Researcher: The target is the bacterial hydrogenase maturation factor HypA.

Target sequence: MHEMSLAESVLQIIEDASRTRQFRRVRTVVLEIGALAAVEPEAMRFAFDAVVRGTLADGARLELIEIPGQGRCTACGMRVALQEQYGLCPECGSPRIEIVAGMQMRVKDLVVE

Starting minibinder: QRRIPLEVYFFDIYKGNELLGMVHIFLNRTKTVTVVDSDGRRIRLRLHLNSDGTLEILEAELLEEEQ

The two are predicted to dock like this:
Amino acid sequence: MHEMSLAESVLQIIEDASRTRQFRRVRTVVLEIGALAAVEPEAMRFAFDAVVRGTLADGARLELIEIPGQGRCTACGMRVALQEQYGLCPECGSPRIEIVAGMQMRVKDLVVE
Amino acid sequence: QRRIPLEVYFFDIYKGNELLGMVHIFLNRTKTVTVVDSDGRRIRLRLHLNSDGTLEILEAELLEEEQ
């Protein structure tokens, strides 16, 4: 499952950061998730809680910020809001939509002690 | 408590429709990773994340197995 691998990577990032930024406890992880990234928020929370058990991030709050999907039709140039990765341009009907936002996940901030 | 800003982005790496793996990379940084396709071939990728958020593949090299 994609969410477990993401959670494991987040923990690895946290552990690496703890060695260079001199903190021993994580209280909050702020995570941006693109609407088009195919990440289920509830599954991500479950995976995160399981992965961090017994670590410096055990019990940390996971703040999820959704980033809206946005595309641009490369045939006519119209900007379109996207709720899923696939679709047709509402203006010209072209399937040639370039996604310009909402595909990515980012670890934005840690709140630490 | 203190807040530590990070800018670490996650990307799925594909070869056609085949997901090869996931990488994370800091903004404005270059990172080298090795991924394995379904045939067992190792591919070394040198990746750069541009400041505008676009990921570039600077080099891709098929690796041979050595003992």
């Amino acid at each position: 499952m994609h969410e477990m691998s993401l959670a494991e990577s987040v923990l690895q990032i946290i552990e690496d950061a703890s060695r260079t930024r001199q903190f021993r406890r994580v209280r909050t992880v702020v995570l941006e998730i693109g609407a088009l990234a195919a990440v289920e928020p509830e599954a991500m929370r479950f995976a995160f809680d399981a992965v961090v058990r017994g670590t410096l991030a055990d019990g940390a709050r996971l703040e999820l910020i959704e980033i809206p999907g946005q595309g641009r039709c490369t045939a006519c140039g119209m900007r379109v809001a996207l709720q899923e990765q696939y679709g047709l341009c509402p203006e010209c009907g072209s399937p040639r939509i370039e996604i310009v936002a909402g595909m990515q996940m980012r670890v934005k901030d840690l709140v630490v002690e | 408590q203190r807040r530590i800003p990070l800018e670490v982005y996650f990307f799925d790496i594909y070869k056609g429709n085949e997901l090869l793996g996931m990488v994370h990379i800091f903004l404005n940084r270059t990172k080298t990773v090795t991924v394995v396709d379904s045939d067992g071939r190792r591919i070394r990728l040198r990746l750069h994340l541009n400041s505008d958020g676009t990921l570039e593949i600077l080099e891709a090299e098929l690796l041979e197995e050595e003992q």

All structures and binding outcomes here are computed predictions, not measurements.

What happens on changing the binder's leucine 6 to histidine and phenylalanine 10 to glutamine?

Modeller: Predicted affinity decreases sharply. In the starting design, binder Leu6 rests against target Leu110, and binder Phe10 sits among target Leu6, Ser9, Ile13, Met105 and Val107. The candidate has no reliable bound structure. Polar side chains probably suit these largely nonpolar surfaces badly, though neither substitution is isolated.

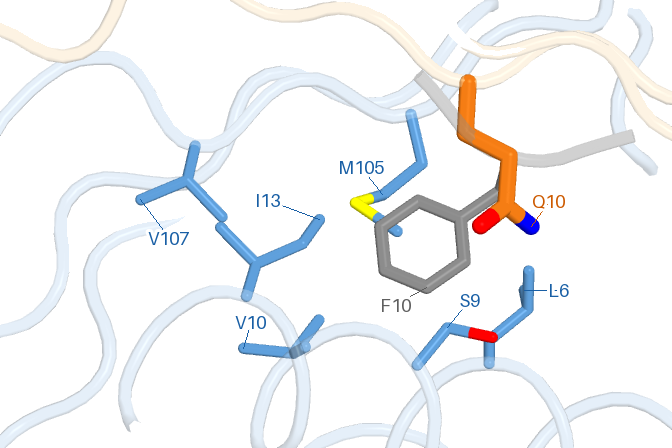
Binder phenylalanine 10 to glutamine near target Leu6, Ile13 and Met105, with the old side chain gray, the new one orange and target residues blue. In every panel, a dashed line is a polar contact in that particular model; a bond that most other predictions lack is treated as absent in the text.

Researcher: What about aspartate 12 to phenylalanine, in the binder's second strand?

Modeller: This is a better predicted binder and becomes the baseline. Asp12 only grazes target His2, whereas Phe12 lies against target His2, Leu6, Ala38 and Val39. Binder Phe10 also gains target Val10. The ring plausibly covers a hydrophobic patch that a short, charged side chain cannot use.

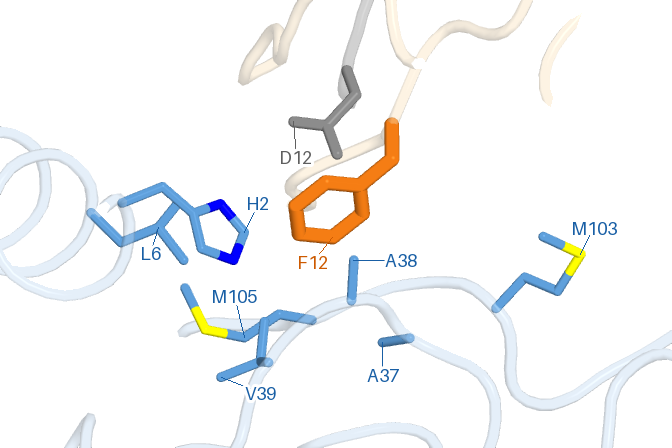
Binder aspartate 12 to phenylalanine, with target His2, Leu6, Ala38 and Val39.

Researcher: And valine 8 to threonine with phenylalanine 10 to isoleucine, on the same strand?

Modeller: Predicted affinity decreases. Both positions keep their backbone hydrogen bonds to the target strand, but both lose packing against target Val107, and Ile10 also gives up target Ser9 and Val10. Reduced packing and a hydroxyl beside target Ile13 may outweigh the contacts gained elsewhere.

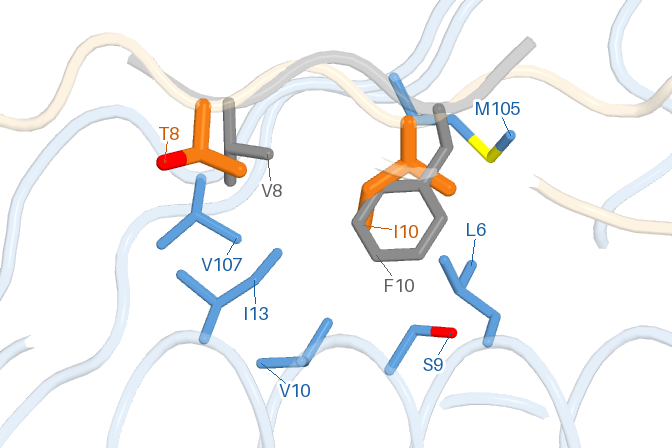
Binder phenylalanine 10 to isoleucine and valine 8 to threonine, with target Ser9, Val10, Ile13 and Val107.

Researcher: How does the binder fare with glutamine 1 to aspartate and valine 8 to serine?

Modeller: It is a poorer predicted binder. Gln1 touches target Val111 and Glu113; Asp1 keeps the valine contact but puts a negative charge near the glutamate. Ser8 still meets target Ile13 and Val107, with less nonpolar surface to offer. Charge repulsion, weaker packing or both could be responsible.

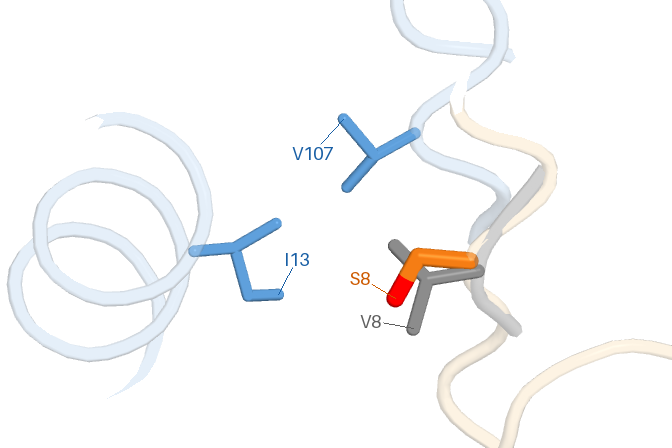
Binder valine 8 to serine, with target Ile13 and Val107.

Researcher: What comes of changing the binder's phenylalanine 10 to leucine and methionine 22 to valine?

Modeller: Predicted affinity increases, and both join Phe12 in the baseline. Leu10 keeps target Leu6, Ser9, Ile13 and Met105, trading Val10 and Val107 for Arg106. On the third strand, Val22 reaches target Ser5, Leu6 and Ser9, where methionine meets only Leu6. Binder Tyr14 and Leu19 also gain contacts with target His2, while binder Phe11 loses target Gln104. The smaller pair may let the sheet settle against the target helix, but neither can be credited alone.

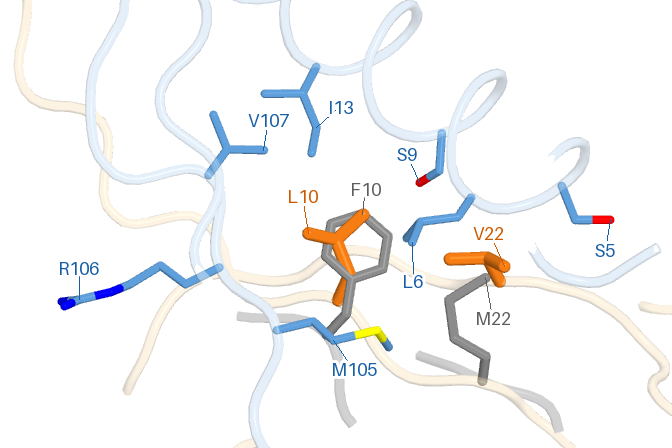
Binder phenylalanine 10 to leucine and methionine 22 to valine, with target Ser5, Leu6, Ser9, Ile13 and Met105.

Researcher: Suppose the binder changes arginine 3 to histidine and phenylalanine 12 to tyrosine.

Modeller: Predicted affinity is about the same, so the baseline stays. The salt bridge from Arg3 to target Asp109 gives way to a hydrogen bond, and His3 adds contact with target Val111. Tyr12 retains target His2 and Met105 but loses Leu6 and Val39. With new backbone hydrogen bonds elsewhere, gains and losses may cancel.

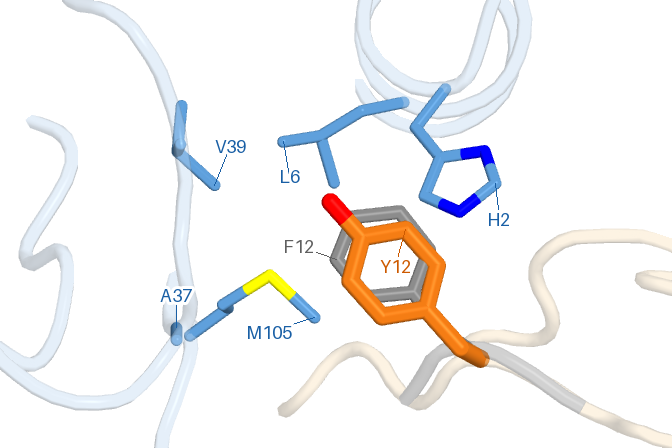
Binder phenylalanine 12 to tyrosine, with target His2, Leu6, Val39 and Met105.

Researcher: What does glutamine 1 to methionine do at the binder's tip?

Modeller: It makes a poorer predicted binder. Met1 keeps target Val111 and Glu113 and adds Arg27, so the contacts do not explain the decline. A polar amide may simply suit these charged surroundings better.

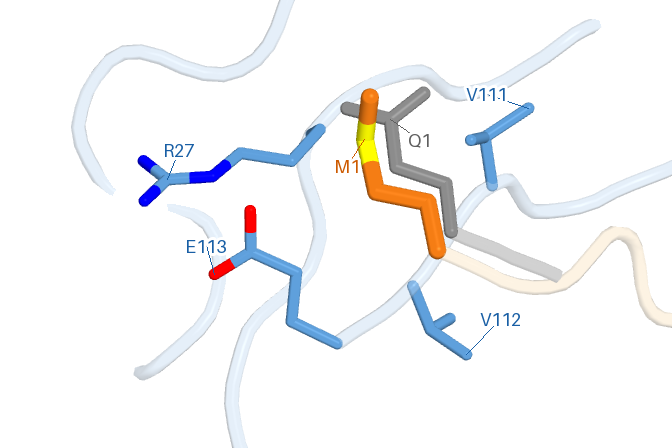
Binder glutamine 1 to methionine, with target Arg27, Val111 and Glu113.

Researcher: And isoleucine 4 to valine, in the binder's first strand?

Modeller: Predicted affinity is essentially unchanged, and Ile4 stays. Valine loses target Phe23 but keeps target Arg21, Val112 and the backbone pairing with Leu110. The backbone of binder Pro5 gains a hydrogen bond to target Arg21, which may compensate.

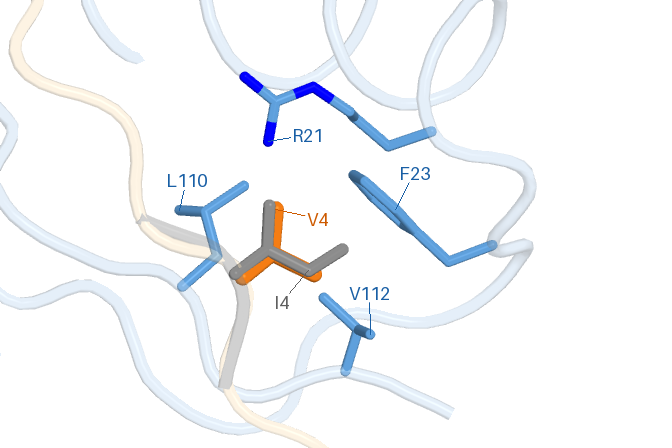
Binder isoleucine 4 to valine, with target Arg21, Phe23, Leu110 and Val112.

Researcher: How about the binder's isoleucine 4 to leucine together with valine 8 to tryptophan?

Modeller: That candidate is a far poorer predicted binder. Ile4 and Val8 normally pair through their backbones with target Leu110 and Val107, and Val8 leans on target Ile13. Now the binder cannot be placed with confidence. Tryptophan's bulk could disrupt the pairing, though leucine's different branching may contribute.

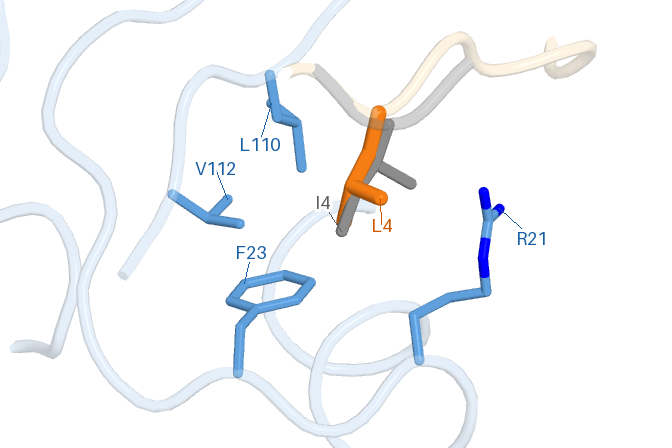
Binder isoleucine 4 to leucine, with target Arg21, Phe23, Leu110 and Val112.

Researcher: What follows from leucine 19 to phenylalanine, in the binder's third strand?

Modeller: Predicted affinity increases, and Phe19 is carried into the baseline. Leucine touches only target His2, while phenylalanine spans His2 and Ser5. The broad ring probably covers more surface at the start of the target helix.

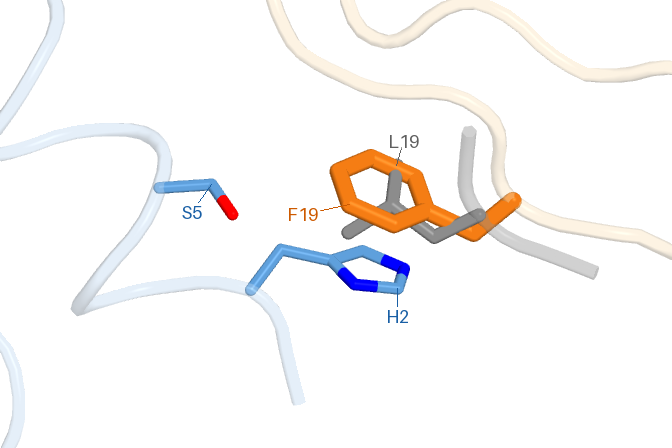
Binder leucine 19 to phenylalanine, with target His2 and Ser5.

Researcher: And the binder's phenylalanine 12 to valine?

Modeller: The result is a poorer predicted binder. Phe12 rests on target His2, Leu6, Val39 and Met105; valine loses Val39 and only brushes the others. Binder Leu10 also loses target Leu6. Being hydrophobic seems insufficient here without the reach of a ring.

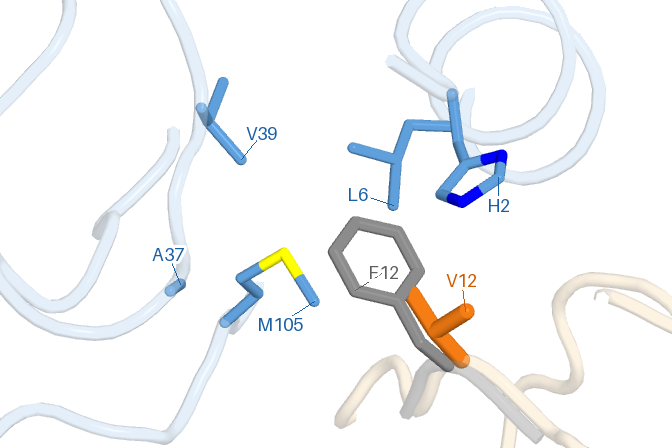
Binder phenylalanine 12 to valine, with target His2, Leu6, Val39 and Met105.

Researcher: What is the effect of leucine 10 to glutamate in the binder?

Modeller: Predicted affinity decreases steeply. Leu10 nestles among target Leu6, Ile13 and Met105, and with glutamate no dependable complex emerges. The likely cause is the cost of stripping water from a carboxylate to bury it among nonpolar groups.

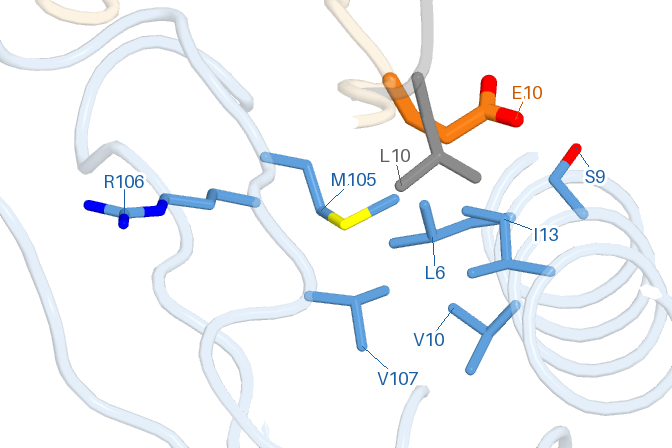
Binder leucine 10 to glutamate, with target Leu6, Ile13, Met105 and Arg106.

Researcher: What about the binder's glutamate 7 to leucine with leucine 10 to tyrosine?

Modeller: This is a much poorer predicted binder. Glu7 forms a salt bridge with target Arg106, while Leu7 finds no lasting partner. Tyr10 makes extensive contacts, including hydrogen bonds to target Ser9 and the Val10 backbone. However, binder Tyr14 loses its hydrogen bond to target His2, and binder Phe19 and Val22 lose target Ser5. The missing salt bridge, a sheet displaced by tyrosine, or both may account for it.

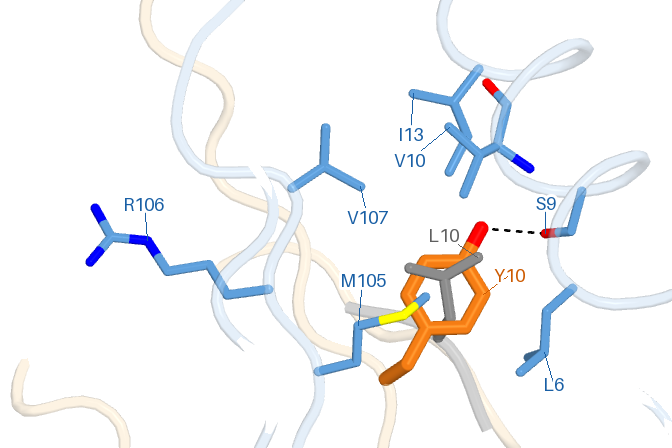
Binder leucine 10 to tyrosine, with target Ser9, Val10, Ile13 and Met105.

Researcher: How does the binder respond to valine 8 to leucine?

Modeller: Its predicted affinity decreases. Leu8 keeps valine's contact with target Ile13 and backbone bond to target Val107, so its own contacts offer little explanation. Binder Leu10 loses target Ser9, hinting at a shifted fit, and valine's branching near the backbone generally suits strands better.

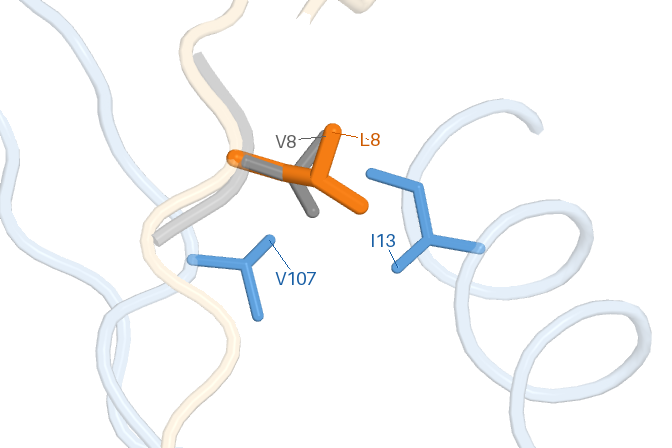
Binder valine 8 to leucine, with target Ile13 and Val107.

Researcher: What does isoleucine 4 to valine do now that the binder carries Phe19?

Modeller: Predicted affinity again holds level, and the baseline keeps isoleucine. Contact with target Phe23 disappears while those with Arg21, Leu110 and Val112 persist. No new contact appears this time, suggesting that reaching Phe23 matters little.

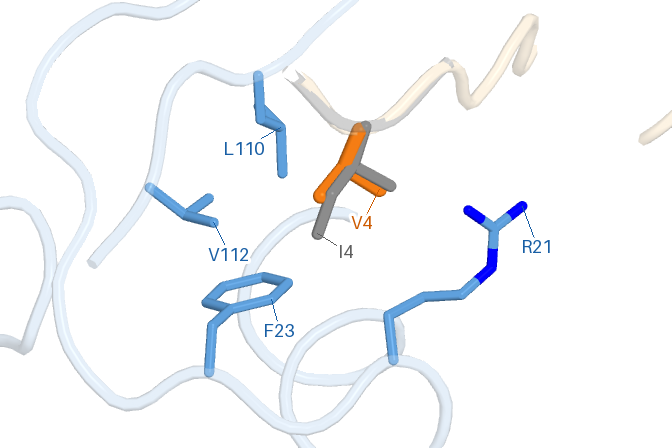
Binder isoleucine 4 to valine, beside target Arg21, Phe23 and Val112.

Researcher: And the binder's glutamine 1 to leucine with phenylalanine 19 to leucine?

Modeller: Together they give a poorer predicted binder. Leu1 still touches target Val111 and Glu113 but lacks glutamine's hydrogen bond to the latter. Leu19 keeps target His2 and loses Ser5. Undoing the earlier gain at position 19 probably contributes, and the share due to position 1 is unclear.

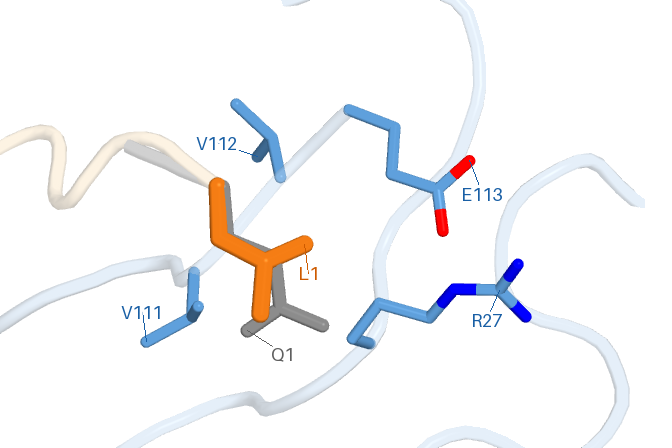
Binder glutamine 1 to leucine, with target Arg27, Val111 and Glu113.

Researcher: Which design is best overall?

Modeller: The baseline carrying phenylalanine 10 to leucine, aspartate 12 to phenylalanine, leucine 19 to phenylalanine and methionine 22 to valine. It is a far better predicted binder than the start, with a confidently modelled interface.

Final sequence: QRRIPLEVYLFFIYKGNEFLGVVHIFLNRTKTVTVVDSDGRRIRLRLHLNSDGTLEILEAELLEEEQ

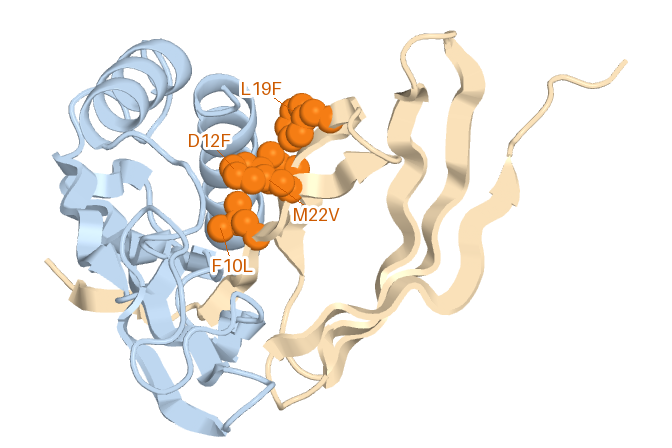
The whole final complex, with the target pale blue, the binder pale orange and side chains that differ from the start as orange spheres.

Researcher: What does this target want from a binder?

Modeller: The predictions favor backbone pairing from binder positions 2, 4, 6, 8 and 10 along the target strand between Met105 and Val112, with nonpolar side chains facing the neighbouring helix. Binder position 4 accepts isoleucine or valine, and position 8 does best with compact valine. Leucine at 10 works well alongside valine at 22. Aromatic rings are favored at 12, reaching target Leu6, Val39 and Met105, and at 19, covering target His2 and Ser5.

Around that core, the favored design keeps polar partners: binder Gln1 with target Glu113, binder Glu7 with target Arg106, and binder Arg3, which appears more replaceable, with target Asp109. The predictions argue against a negative charge at binder position 10, a short side chain at 12, a larger one at 8 and a nonpolar one at 1. Polar residues at 6 or 8, aspartate at 1, and glutamine, isoleucine or tyrosine at 10 also look unfavorable, as does losing Glu7, though that evidence comes only from paired substitutions.